The target is YacB from Pseudomonadota.

Target sequence: MIELFWTPEAIQDRDDIYDYIEADNPVAALDLDELFEEKAALLVDHPSLGRVGRVAGTCELVAHRSYLLIYDVAGDLVRVLNVVHTSRQWPPVRE

Starting nanobody, numbered sequentially along the chain: EVQLVESGGGVVQPGGSLRLSCAASGFTLSSYLMYWYRQAAGIERELIASILRSGSTYYADSVKGRFTISRDNSENTMYLQMNSLRAEDTGLYYCVKVDIERLSPSLLTVVYHWGQGTLVTVSS

Here is the predicted structure of the unmutated complex.
Amino acid sequence: MIELFWTPEAIQDRDDIYDYIEADNPVAALDLDELFEEKAALLVDHPSLGRVGRVAGTCELVAHRSYLLIYDVAGDLVRVLNVVHTSRQWPPVRE
Amino acid sequence: EVQLVESGGGVVQPGGSLRLSCAASGFTLSSYLMYWYRQAAGIERELIASILRSGSTYYADSVKGRFTISRDNSENTMYLQMNSLRAEDTGLYYCVKVDIERLSPSLLTVVYHWGQGTLVTVSS
């Protein structure tokens, strides 16, 4: 059985994106969040759909013109690690 | 009861075209992720086309540019237009409804509902 897992970081990313967009357009916020979930489900059947990610061991799927899903595949598990805006630095800079 | 009935398969010459139909009942087709799969004898099933709830589409490299997935929501029917058919396209073609089940806020599984299949034979 193939399973899809959203890490706590990815869930927080979805919540942050939703809250940001909902302030101006609640319908668009909901539509986008549903799109993320549907695209992630597609990865269960097409784990190679994304491109090789900037972080070793990860892949990136363009889920929307402005958003990427960062994910990896371990056997029968697809893990969405983050949802990031295409204009943000990825991976994040740390001191 | 969820039912998926494929039709439109047949025998066609290389370079020819066919249009497959998937009539859905027991659910609203446009509310679900839907797939076309095919299976040639002795080969694993191949996912060849997908249509998302939004209407966005995906195609396997093997059929990209030759096949088009679409749907008619008023008829609750999904289609696969197959052009420039080749011998390697011969196989049983299945319509698939995809259910996303949430086991927890962070964990999802996918459940498939398969049609019976319609046979496409491309012979010279």

All structures and binding effects described here are computed, and none is measured.

## Round 1: Y58Q

Y58Q gives a binder predicted to be looser than the reference, which is the best design so far and initially the starting nanobody. Y58, in CDR2, rests against target L49. The glutamine variant cannot be placed reliably on the target, so a need for the aromatic ring is only an inference.

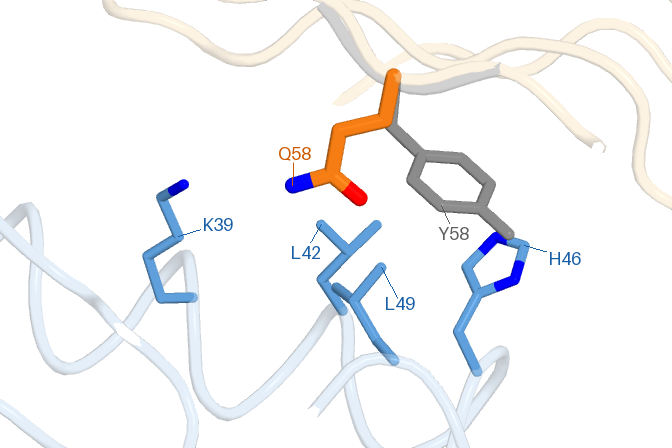
Y58Q overlaid on the reference pose, with the old side chain gray, the new one orange and target K39, L42, H46 and L49 blue. Dashes in these pictures mark polar contacts in a single prediction; the text goes by what most predictions agree on, which may be fewer bonds.

## Round 2: Y112D

Next to the reference, the Y112D variant is predicted to bind worse. Y112, in CDR3, lies against target D45 and hydrogen-bonds to it. No dependable pose emerges for the variant, but aspartate would put one negative charge beside another, making repulsion a plausible cause.

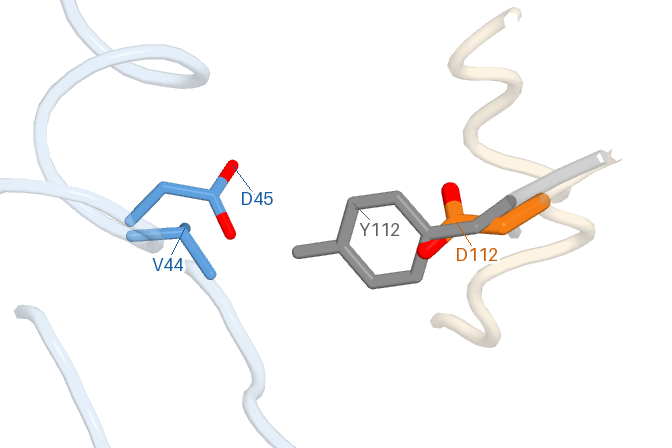
Y112D overlaid on the reference pose, with target V44 and D45.

## Round 3: R102Y

In the R102Y variant, predicted recognition of the target is poorer. R102, in CDR3, forms a salt bridge with target E37. Tyrosine can donate a hydrogen bond but has no positive charge to pair with the glutamate. Its own contacts are unknown because the variant's placement is uncertain.

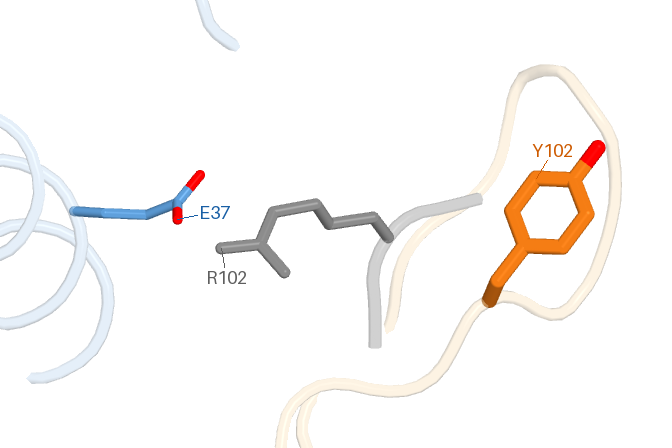
R102Y overlaid on the reference pose, with target E37.

## Round 4: S50G

Once S50G is introduced, the nanobody is expected to bind more weakly. S50, in CDR2, only grazes target L42 and H46, and the variant has no trustworthy pose, so the contacts do not explain the loss. Glycine may make the local backbone too flexible.

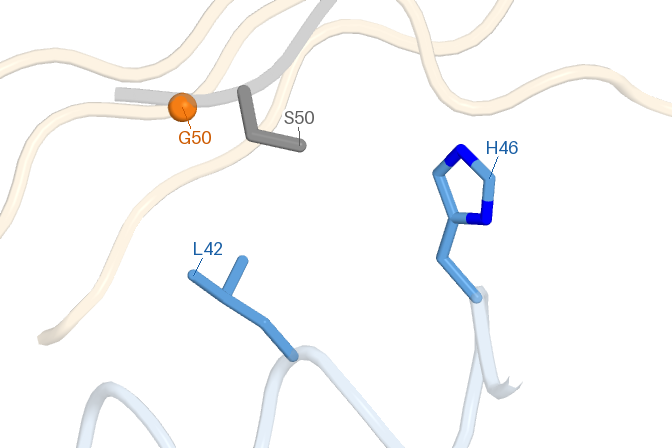
S50G with target L42 and H46.

## Round 5: R102P

Under R102P, computed binding is worse, and the variant's position on the target is unresolved. Proline cannot keep the salt bridge to target E37. It also restricts the backbone, though the missing charge is the simpler explanation because it covers tyrosine too.

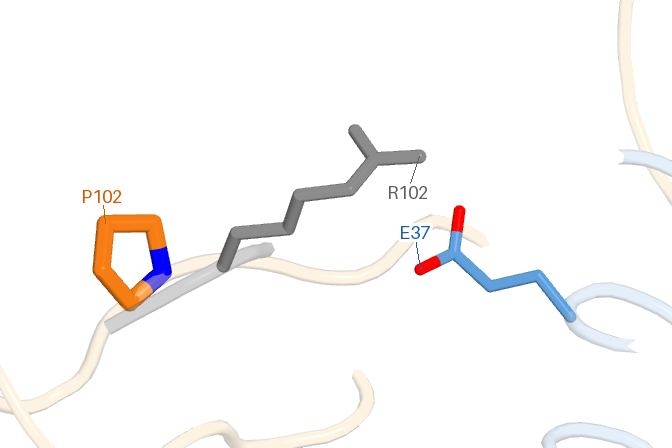
R102P overlaid on the reference pose, with target E37.

## Round 6: L52R

With L52R, the binder falls below the reference in predicted binding. L52, in CDR2, sits against target E38 and K39, whose side chains have nonpolar stems beneath their charged tips. Arginine may be too long here, or be repelled by that lysine. Without a reliable pose, neither idea can be checked.

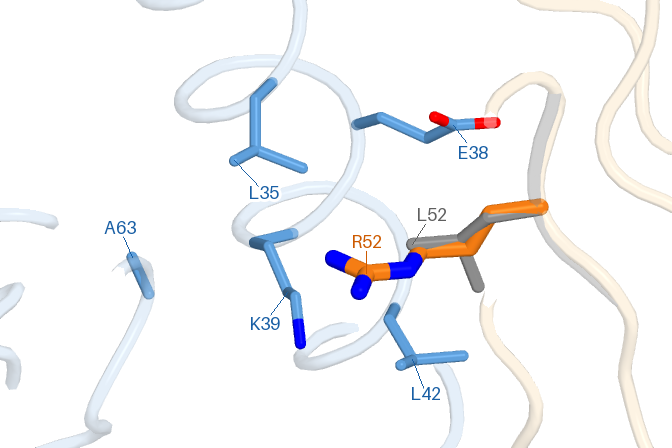
L52R overlaid on the reference pose, with target L35, E38, K39, L42 and A63.

## Round 7: R102N

R102N yields a binder modelled as looser than the reference, again with no convincing pose. Asparagine is polar, but short and neutral. Three very different replacements now give up the salt bridge to target E37 and all fare worse, which suggests that arginine's charge and reach matter.

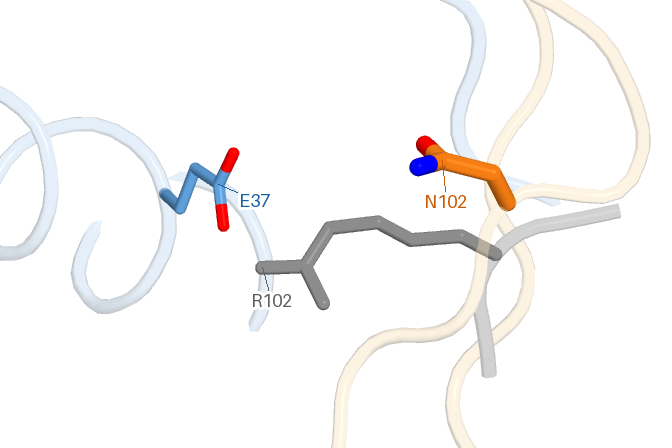
R102N with target E37.

## Round 8: Y58F

Compared with the reference, the Y58F variant is predicted to bind about equally well. Tyrosine contacts target L49, while phenylalanine leans on target L42. Set beside Y58Q, this suggests that the ring matters more than the hydroxyl. The reference keeps Y58.

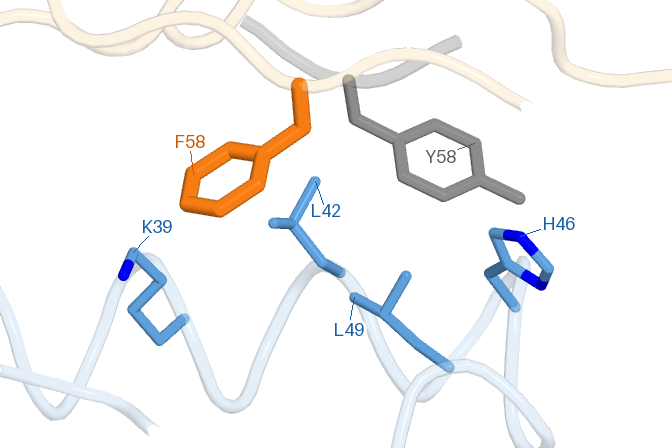
Y58F with target K39, L42, H46 and L49.

## Round 9: S50T

In the S50T variant, computed recognition of the target is essentially unchanged. Serine brushes target L42 and H46, whereas threonine, with its extra methyl group, packs against that leucine. The added contact brings no clear gain, and S50 stays.

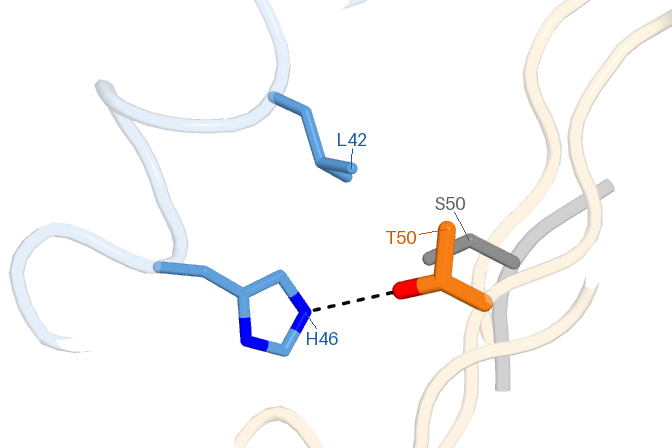
S50T with target L42 and H46.

## Round 10: S54N

With S54N in place, the nanobody becomes a tighter binder in the prediction. This CDR2 position lies at the fringe of the interface: serine just reaches target E38, and asparagine just reaches target L35. Such faint contacts do not account for the gain. N54 is carried into the new reference.

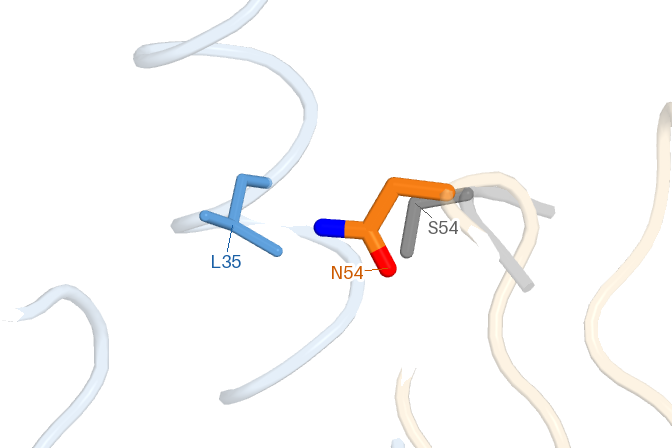
S54N with target L35.

## Round 11: S106Q

Under S106Q, predicted binding is better. S106, in CDR3, touches target F5 and shares a backbone hydrogen bond with target W6. Glutamine keeps both, extends the packing to target W6 and P8, and adds a side-chain hydrogen bond to the backbone of target W6. Its length and amide tip probably secure the loop at the end of this target strand. Q106 joins the reference.

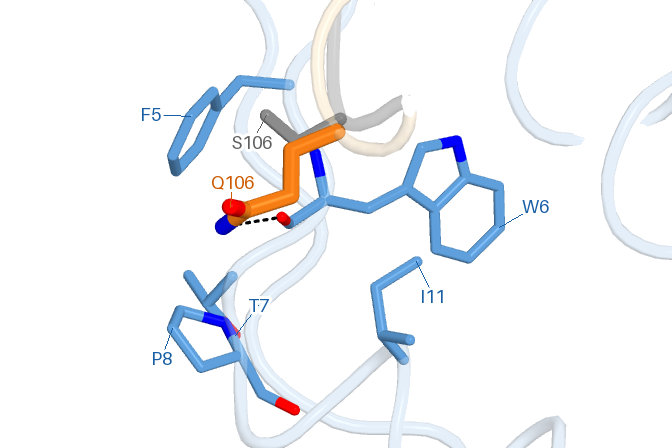
S106Q with target F5, W6, T7, P8 and I11.

## Round 12: Y58F

With Y58F, now alongside N54 and Q106, the binder is predicted to be level with the reference. In this reference model, Y58 lies against target K39, L42 and L49 and hydrogen-bonds to the lysine. Phenylalanine keeps the packing and loses the bond, so the hydroxyl again looks dispensable. Y58 is retained.

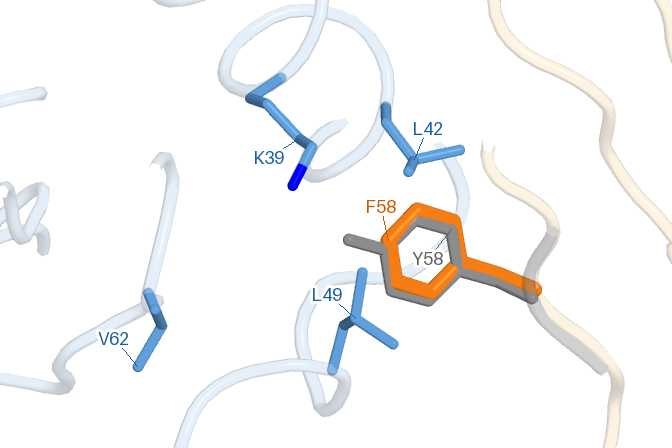
Y58F with target K39, L42, L49 and V62.

## Round 13: T109K

T109K gives a binder expected to be tighter than the reference. T109, in CDR3, contacts target M1 and hydrogen-bonds to the backbone of target I2. Lysine keeps only the first of these, so the contacts leave the gain unexplained. A positive charge may suit this acidic target, although lysine makes no salt bridge in the model. K109 is carried forward.

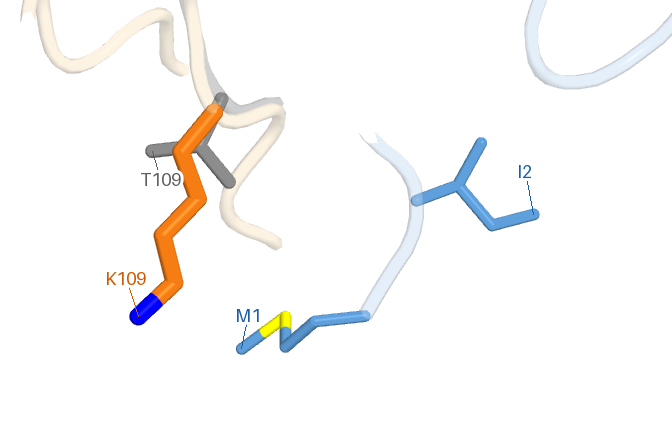
T109K with target M1 and I2.

## Round 14: Q106L

Against the reference, the Q106L variant is computed to bind worse. Leucine preserves the packing with target F5 and P8 and the backbone pairing with target W6, but loses the packing and the side-chain hydrogen bond to that tryptophan. Binder L107 also loses contact with target E3. Similar bulk apparently cannot stand in for the amide, and Q106 stays.

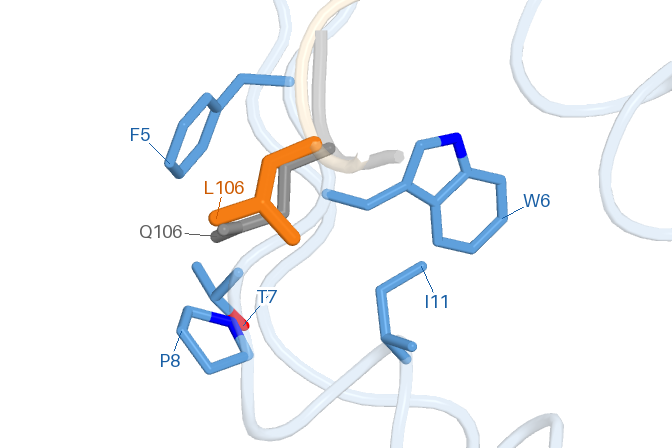
Q106L with target F5, W6, T7, P8 and I11.

## Round 15: Y112N

In the Y112N variant, predicted recognition of the target is better. Asparagine keeps the hydrogen bond to target D45 without the ring's packing, and binder L108 stops packing against target L4 and W6. These losses do not explain an improvement. Read with Y112D, the result suggests that target D45 suits a neutral hydrogen-bond donor and needs no ring here. N112 enters the reference.

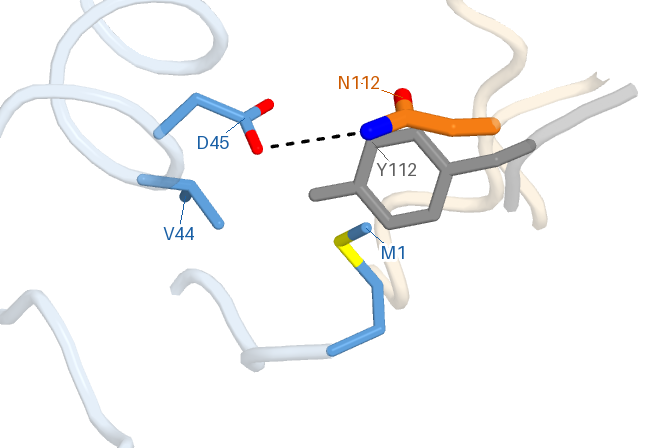
Y112N with target M1, V44 and D45.

## Round 16: Q106S

Once Q106S restores the original serine, the modelled binder becomes weaker. Contact with target F5 and backbone pairing with target W6 survive, but the side-chain hydrogen bond and the packing against target W6 and P8 disappear. Elsewhere, binder L108 regains packing with target L4, while binder L33 loses it with target A41. The reversal supports the reading of round 11, and the reference keeps Q106.

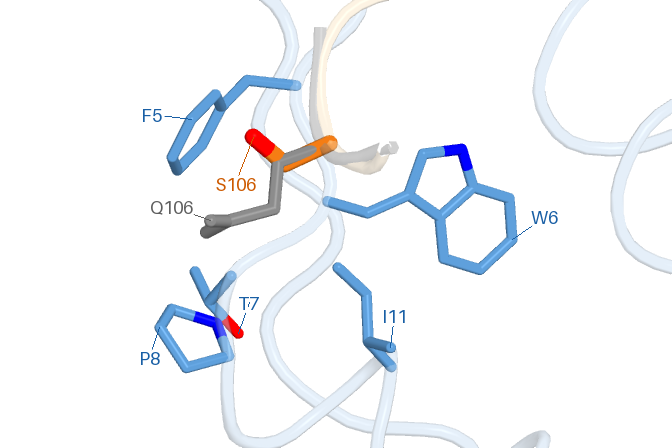
Q106S with target F5, W6, T7, P8 and I11.

## Final design

The best design carries S54N, S106Q, T109K and Y112N. It is predicted to bind far better than the starting nanobody, with moderate confidence in the modelled interface.

Final sequence: EVQLVESGGGVVQPGGSLRLSCAASGFTLSSYLMYWYRQAAGIERELIASILRNGSTYYADSVKGRFTISRDNSENTMYLQMNSLRAEDTGLYYCVKVDIERLSPQLLKVVNHWGQGTLVTVSS

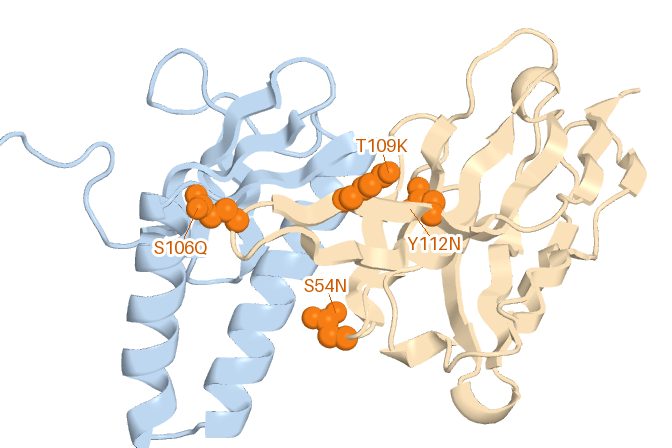
The whole final complex, with the target pale blue, the binder pale orange and the side chains that differ from the start as orange spheres.

## What YacB wants from a binder

The predictions favor a CDR3 that runs along the target's N-terminal strand, with binder Q106, L108 and V110 pairing backbone to backbone with target W6, L4 and I2, respectively. At binder position 106 they prefer a long side chain that both packs and hydrogen-bonds, with glutamine ahead of serine and leucine.

On the target's acidic helical face, they favor positive charges and neutral donors. Binder R102 pairs with target E37, and binder R53 with target E34 and E38. Binder Y35, Y37 and N112 hydrogen-bond to target D45. Of these binder positions, only 102 and 112 are tested by replacement.

Nonpolar packing completes the site: binder L33, I100 and V110 cover target A41, and binder L52 lies along target E38 and K39. On the binder, either tyrosine or phenylalanine serves at 58, and serine or threonine at 50. Its N54 and K109 are favored for reasons the contacts do not reveal.

The predictions argue against an aspartate facing target D45, against trading binder R102 for a neutral residue, and against glycine at binder position 50, arginine at 52 or glutamine in place of the ring at 58.